The target is a bacterial putative nuclease containing a PIN domain, a potential toxin-antitoxin system component.

Target sequence: MKLLLDQNLSRRLLPVLEEAFPGSRHVVQLGMEQASDIAIWEYAAANDFVIATRDRDFLERSVLLGHPPKILQIRLGNCGVQAVADLLLRHRVVLGEFGVDPDKAYLLLP

Starting nanobody, numbered sequentially: QVQLVESGGGLVQAEGSLRLSCLVSGDTPSYYSMGWYRQAPGKQREFVARIYNSGRTNYADSVRGRFTISKDNSKKTLYLQMGSLQPEDTAVYYCRLYSRYTYWGQGTQVTVSS

Predicted structure:
Amino acid sequence: MKLLLDQNLSRRLLPVLEEAFPGSRHVVQLGMEQASDIAIWEYAAANDFVIATRDRDFLERSVLLGHPPKILQIRLGNCGVQAVADLLLRHRVVLGEFGVDPDKAYLLLP
Amino acid sequence: QVQLVESGGGLVQAEGSLRLSCLVSGDTPSYYSMGWYRQAPGKQREFVARIYNSGRTNYADSVRGRFTISKDNSKKTLYLQMGSLQPEDTAVYYCRLYSRYTYWGQGTQVTVSS
């Protein structure tokens, strides 16, 4: 499972996530930091990314359409990079199962 | 496993129409979405249209209003109705199925002459 980190998550997560979620990227690395949600949605679908985000806009779109792409909604309050990294690593097995479950379009964490 | 076979490609004059078909065979999943992608020579494969399991559709801006994606569940067939074709629509068109795994067809050539 590889994550596409939205602008509202730090790209400093990428080194921490490298072993657990190989191939993960941040929208800044793709030159998409100012891209519309639709452009990010279609890029993720085309390239087999799960979108990881704090914003509800991708979740709302997922409820309407389903997948692809799958959406990982991070529901931590204002917190540092390490808290987000710990959350993702703690749920590595659940996230792996989510990534291949054809009946699940989104997942909320925590 | 799932197999996808495209057909309906060919040579057509500008402003013409074609309908592409994609036959889905094998062990078809209960939940899946399908789409069309295209690749022109020397270019990256690009999104054209998607139909979700719900029946909702999305289109690339370059084809919105000219192309229509649809499916016939009884025939296990995905369609792409292409109208007002232009030379820049020339590409190999690929069918894609999204479920636990992603499947691709072999592609069908569409050539639009001026």
């Amino acid at each position: 499972m590889k994550l596409l980190l939205d602008q509202n998550l730090s790209r400093r997560l990428l080194p921490v996530l490298e072993e657990a979620f190989p191939g993960s990227r941040h929208v800044v690395q793709l030159g998409m930091e100012q891209a519309s949600d639709i452009a990010i949605w279609e890029y993720a679908a085309a390239n087999d990314f799960v979108i990881a985000t704090r914003d509800r806009d991708f979740l709302e779109r997922s409820v309407l359409l389903g997948h692809p792409p799958k959406i990982l909604q991070i529901r931590l309050g204002n917190c540092g990079v390490q808290a987000v990294a710990d959350l993702l690593l703690r749920h590595r097995v659940v996230l792996g199962e989510f990534g291949v479950d054809p009946d699940k379009a989104y997942l909320l964490l925590p | 496993q799932v197999q996808l076979v495209e057909s309906g490609g060919g040579l057509v004059q500008a402003e013409g129409s074609l309908r592409l078909s994609c036959l889905v065979s094998g062990d078809t999943p209960s939940y899946y979405s399908m789409g069309w992608y295209r690749q022109a020579p020397g270019k990256q494969r690009e999104f054209v249209a998607r139909i979700y399991n719900s029946g909702r559709t999305n289109y690339a801006d370059s084809v919105r209003g000219r192309f229509t994606i649809s499916k016939d569940n009884s025939k296990k067939t995905l369609y792409l109705q292409m109208g007002s074709l232009q030379p820049e629509d020339t590409a190999v068109y690929y069918c894609r199925l999204y479920s636990r795994y992603t499947y691709w067809g072999q592609g069908t050539q569409v050539t639009v002459s001026s």

All structures and binding outcomes here come from computation, and none has been measured.

## Variant 1

Problem: How does Y31I+S99V+T102Y, in CDR1 and CDR3, compare with the starting nanobody?

Solution: It is predicted to impair binding greatly, and no reliable complex emerges. Binder Tyr31 originally rests against target His67, while binder Ser99 and Thr102 only graze the target. These light contacts do not explain the loss.

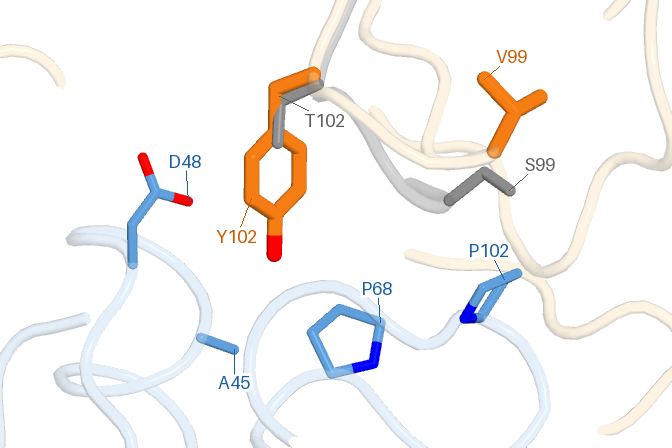
T102Y and S99V with target Asp48 and Pro102, with old side chains gray, new ones orange and target residues blue. Throughout, dashed lines are the polar contacts of just the one model drawn; the text follows the consensus of the predictions, so the two can differ.

## Variant 2

Problem: What does Y31A+Y52F+R96Y do across the three CDRs?

Solution: The predicted effect is strongly negative, with no dependable pose. Besides removing the Tyr31 ring, the edits alter two well-connected binder residues. Tyr52 hydrogen-bonds to target Trp41 and the Pro68 backbone. Arg96 forms a salt bridge with target Asp48 and hydrogen bonds to the Ala45 and Ala46 backbone. Either loss could matter.

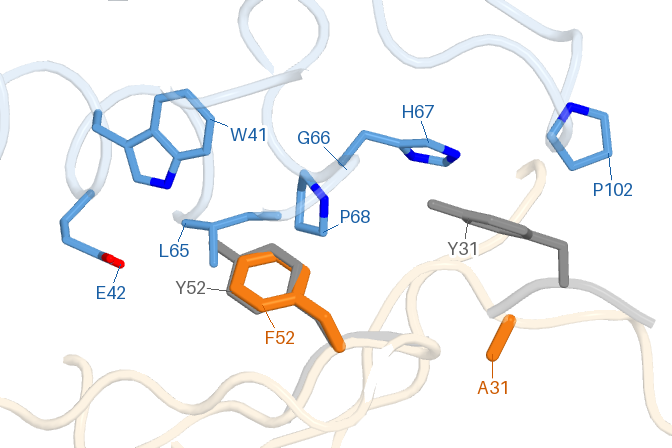
Y52F and Y31A laid onto the earlier pose, with target Trp41, His67 and Pro68.

## Variant 3

Problem: What about Y52F alone, in CDR2?

Solution: It is predicted to destabilize the complex severely, leaving the binding mode uncertain. Binder Tyr52 lies along the target's Leu65 to Pro68 stretch. Phenylalanine keeps the ring but lacks the hydroxyl, so the hydrogen bonds to Trp41 and Pro68 appear essential.

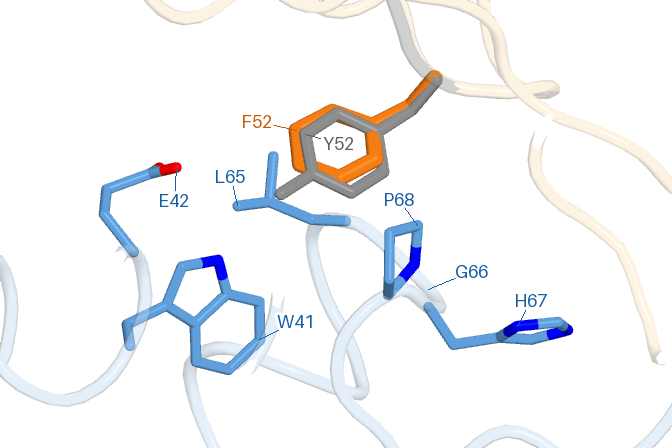
Y52F laid onto the earlier pose, with target Trp41 and Leu65 to Pro68.

## Variant 4

Problem: What follows from R50E in CDR2?

Solution: The predicted effect is sharply negative, with no credible placement. Binder Arg50 pairs with target Glu42 and touches Pro68. Glutamate would put two negative charges together, probably turning attraction into repulsion.

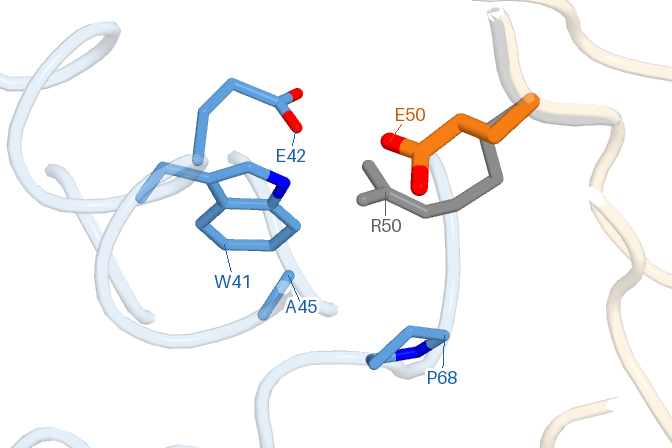
R50E laid onto the earlier pose, with target Glu42 and Pro68.

## Variant 5

Problem: How does Y31T+R56K, in CDR1 and CDR2, fare?

Solution: It is predicted to improve binding and becomes the incumbent. Binder Thr31 trades the tyrosine's contact with target His67 for packing against Pro102 and a hydrogen bond to Asp103. Binder Lys56 touches target Leu65, where arginine also reaches Leu64. The new hydrogen bond is a plausible benefit, but neither edit is tested alone.

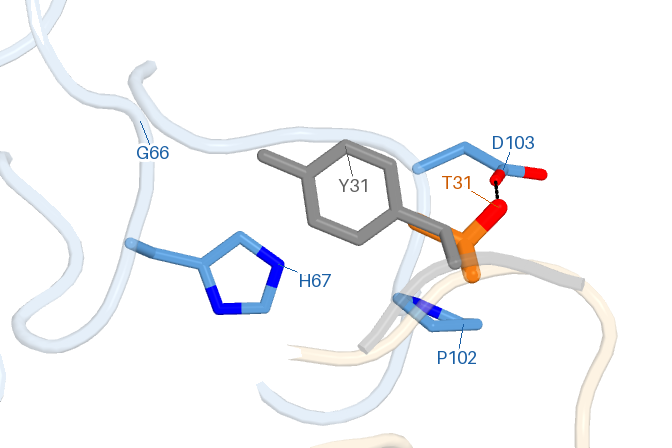
Y31T with target His67, Pro102 and Asp103.

## Variant 6

Problem: What happens with S33P+Y52F+R100Y, one edit per CDR?

Solution: The predicted effect is heavily negative, and no trustworthy pose remains. Binder Ser33 hydrogen-bonds to the target's His67 backbone, which a proline side chain cannot do, and binder Arg100 leans on target Val100. Y52F is already damaging alone, so the other edits cannot be judged.

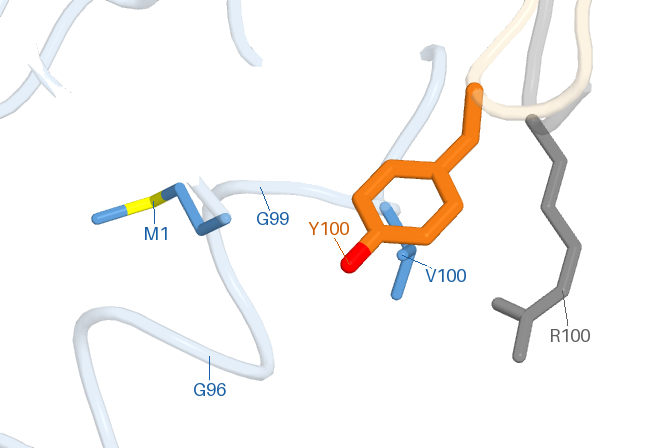
R100Y laid onto the earlier pose, with target Gly99 and Val100.

## Variant 7

Problem: How does Y98V+R100M+T102R, all in CDR3, fare?

Solution: It is predicted to impair binding severely, with no reliable arrangement. In the incumbent, binder Tyr98 sits against target Pro68, binder Arg100 meets target Val100, and binder Thr102 brushes target Asp48. Valine may be too short to reach Pro68, though any of the edits could contribute.

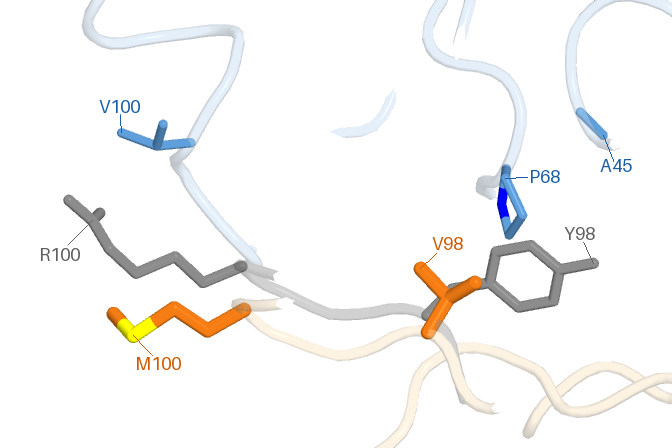
R100M and Y98V with target Ala45, Pro68 and Val100.

## Variant 8

Problem: What does Y98W do in CDR3?

Solution: It is predicted to stabilize the complex greatly and is carried forward. Binder Trp98 keeps the contact with target Pro68 and adds a hydrogen bond to the backbone of target Ala45. Aromatic rings pack well against proline, and the larger indole, with its NH donor, probably fits this spot better.

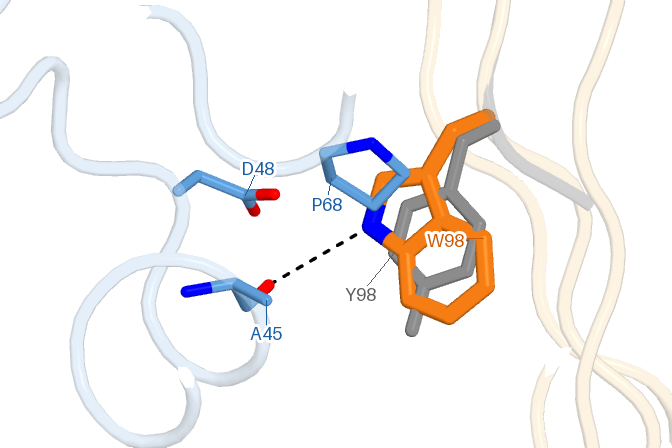
Y98W with target Ala45, Asp48 and Pro68.

## Variant 9

Problem: What comes of T28I+S33T+N58V, in CDR1 and CDR2?

Solution: The predicted effect is positive, making this the incumbent. Binder Thr33 keeps the hydrogen bond to target His67 and also touches Pro68. Binder Val58 exchanges asparagine's hydrogen bond to target Glu42 for nonpolar contact with Leu65. Binder position 28 has no lasting contact either way, while binder Arg100 gains a hydrogen bond to the backbone of target Val100. Added packing may help, but no single edit can be credited.

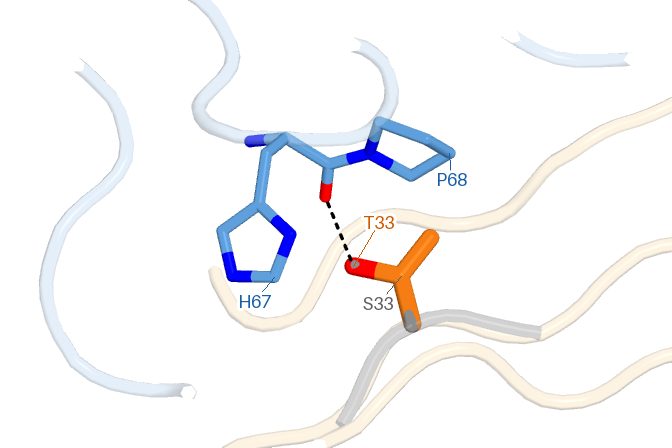
S33T with target His67 and Pro68.

## Variant 10

Problem: How does R96N+S99R in CDR3 compare?

Solution: It is predicted to destabilize the complex substantially. The shorter, neutral binder Asn96 loses all of arginine's contacts with target Ala45, Ala46 and Asp48, and binder Arg99 merely grazes target Pro102. Binder Thr31 also lets go of target Pro102 and Asp103. New contacts from binder Trp98 to target His67 and Lys70, and from binder Thr102 to target Asp48, apparently cannot compensate.

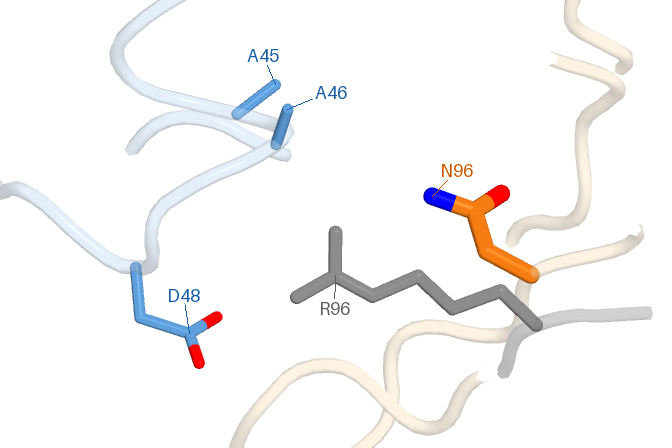
R96N with target Ala45, Ala46 and Asp48.

## Variant 11

Problem: What does the CDR1 reversion T33S do?

Solution: The predicted effect is roughly neutral, and the incumbent keeps Thr33. Serine retains the hydrogen bond to target His67 but loses the Pro68 contact, while binder Thr102 picks up a hydrogen bond and packing with target Asp48. Threonine's extra methyl therefore seems dispensable.

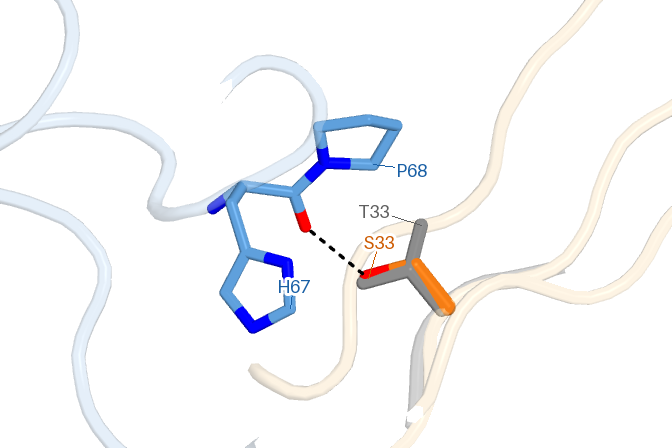
T33S with target His67 and Pro68.

## Variant 12

Problem: How does T31K+Y52R, in CDR1 and CDR2, fare?

Solution: The predicted effect is strongly negative, with no convincing pose. Lysine might pair with target Asp103, as Thr31 does through its hydroxyl. However, flexible arginine is unlikely to reproduce the ring packing and hydrogen-bond geometry of binder Tyr52.

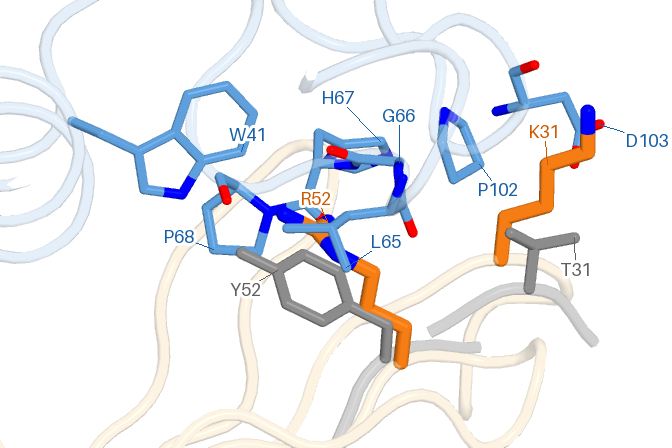
Y52R and T31K laid onto the earlier pose, with target Trp41, Pro68 and Asp103.

## Variant 13

Problem: What follows from T31Y+Y52H+R100W across the CDRs?

Solution: Binding is predicted to be greatly impaired, and the pose is unresolved. The edits replace the binder's hydrogen-bond partners for target Asp103, Trp41, Pro68 and Val100. Histidine is aromatic and polar, but probably too short to stand in for Tyr52, although its effect is not isolated.

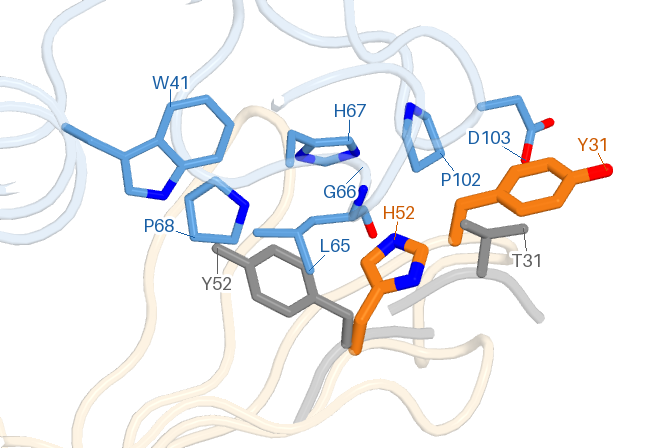
Y52H and T31Y laid onto the earlier pose, with target Trp41, Pro68 and Asp103.

## Variant 14

Problem: What happens with T33D in CDR1?

Solution: It is predicted to destabilize the complex severely, with no dependable placement. Binder Thr33 sits against target Pro68 and the His67 backbone. Unlike serine or threonine, aspartate has no hydroxyl to donate a hydrogen bond, and its charge is probably costly to bury here.

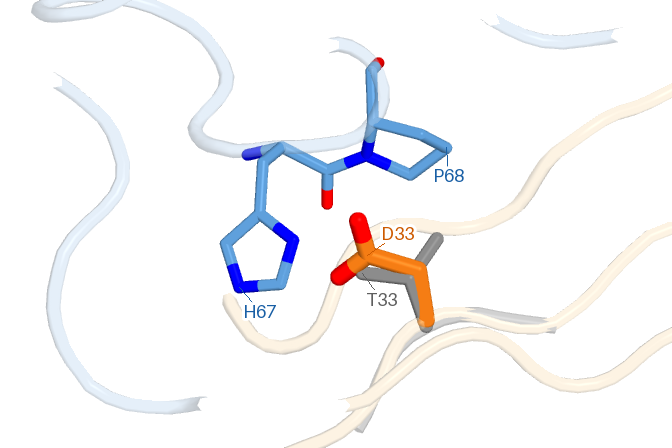
T33D laid onto the earlier pose, with target His67 and Pro68.

## Variant 15

Problem: What does Y52A do in CDR2?

Solution: The predicted effect is sharply negative, and the binder has no reliable position. Alanine removes both the hydroxyl that links to target Trp41 and Pro68 and the ring that covers Leu65 to Pro68, presumably leaving a gap.

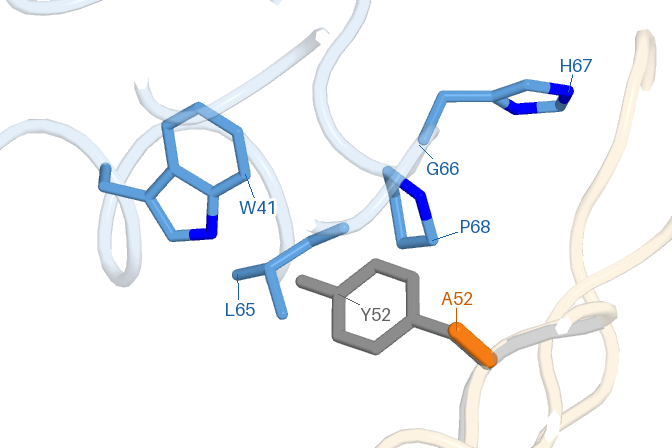
Y52A laid onto the earlier pose, with target Trp41 and Leu65 to Pro68.

## Variant 16

Problem: How does T31D+Y52K+S99F, one edit per CDR, compare?

Solution: It is predicted to impair binding heavily, with no credible complex. Binder Asp31 would face the like-charged target Asp103, and Lys52 lacks tyrosine's ring and hydroxyl. Phe99 adds bulk where serine only skims target His67 and Pro102. Losing Tyr52 could be enough to explain the result.

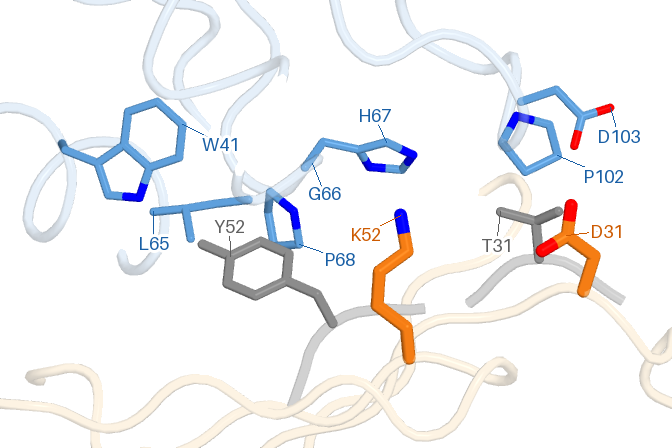
Y52K and T31D with target Trp41, Pro68 and Asp103.

## What this target wants

The best design is variant 9, carrying T28I+Y31T+S33T+R56K+N58V+Y98W. It has a confidently modelled interface and is predicted to bind far better than the start.

Final sequence: QVQLVESGGGLVQAEGSLRLSCLVSGDIPSTYTMGWYRQAPGKQREFVARIYNSGKTVYADSVRGRFTISKDNSKKTLYLQMGSLQPEDTAVYYCRLWSRYTYWGQGTQVTVSS

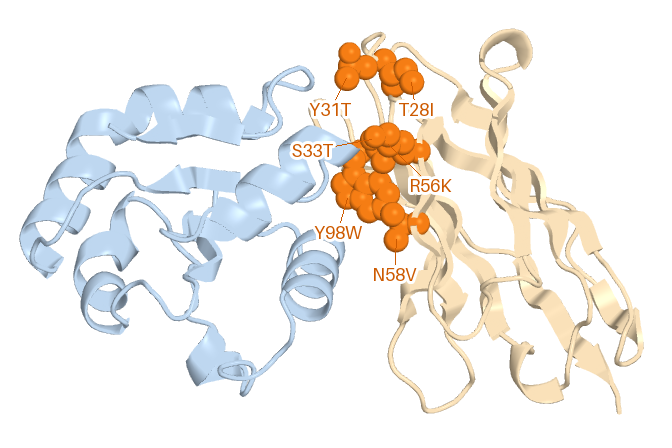
The final complex, with the target pale blue, the binder pale orange and side chains that differ from the start as orange spheres.

The predictions favor tyrosine at binder position 52, supplying both a ring and a hydroxyl near target Trp41 and Pro68. They favor tryptophan at 98, whose Pro68 packing persists in the final model although its Ala45 hydrogen bond does not. Position 33 suits serine or threonine, and arginines at 50 and 96 complement target Glu42 and Asp48, with the evidence for Arg96 coming only from combined edits.

Around this core, the favored design places Thr31 by target Pro102 and Asp103, Lys56 and Val58 by target Leu65, and Arg100 by target Val100, though none is tested alone. Binder framework residues Tyr37 and Phe47, never edited, rest on target Ala46 and Glu42.

The predictions argue against replacing Tyr52, even with phenylalanine, against acidic residues at 33 or 50, and, less directly, against shortening the side chains at 96 or 98.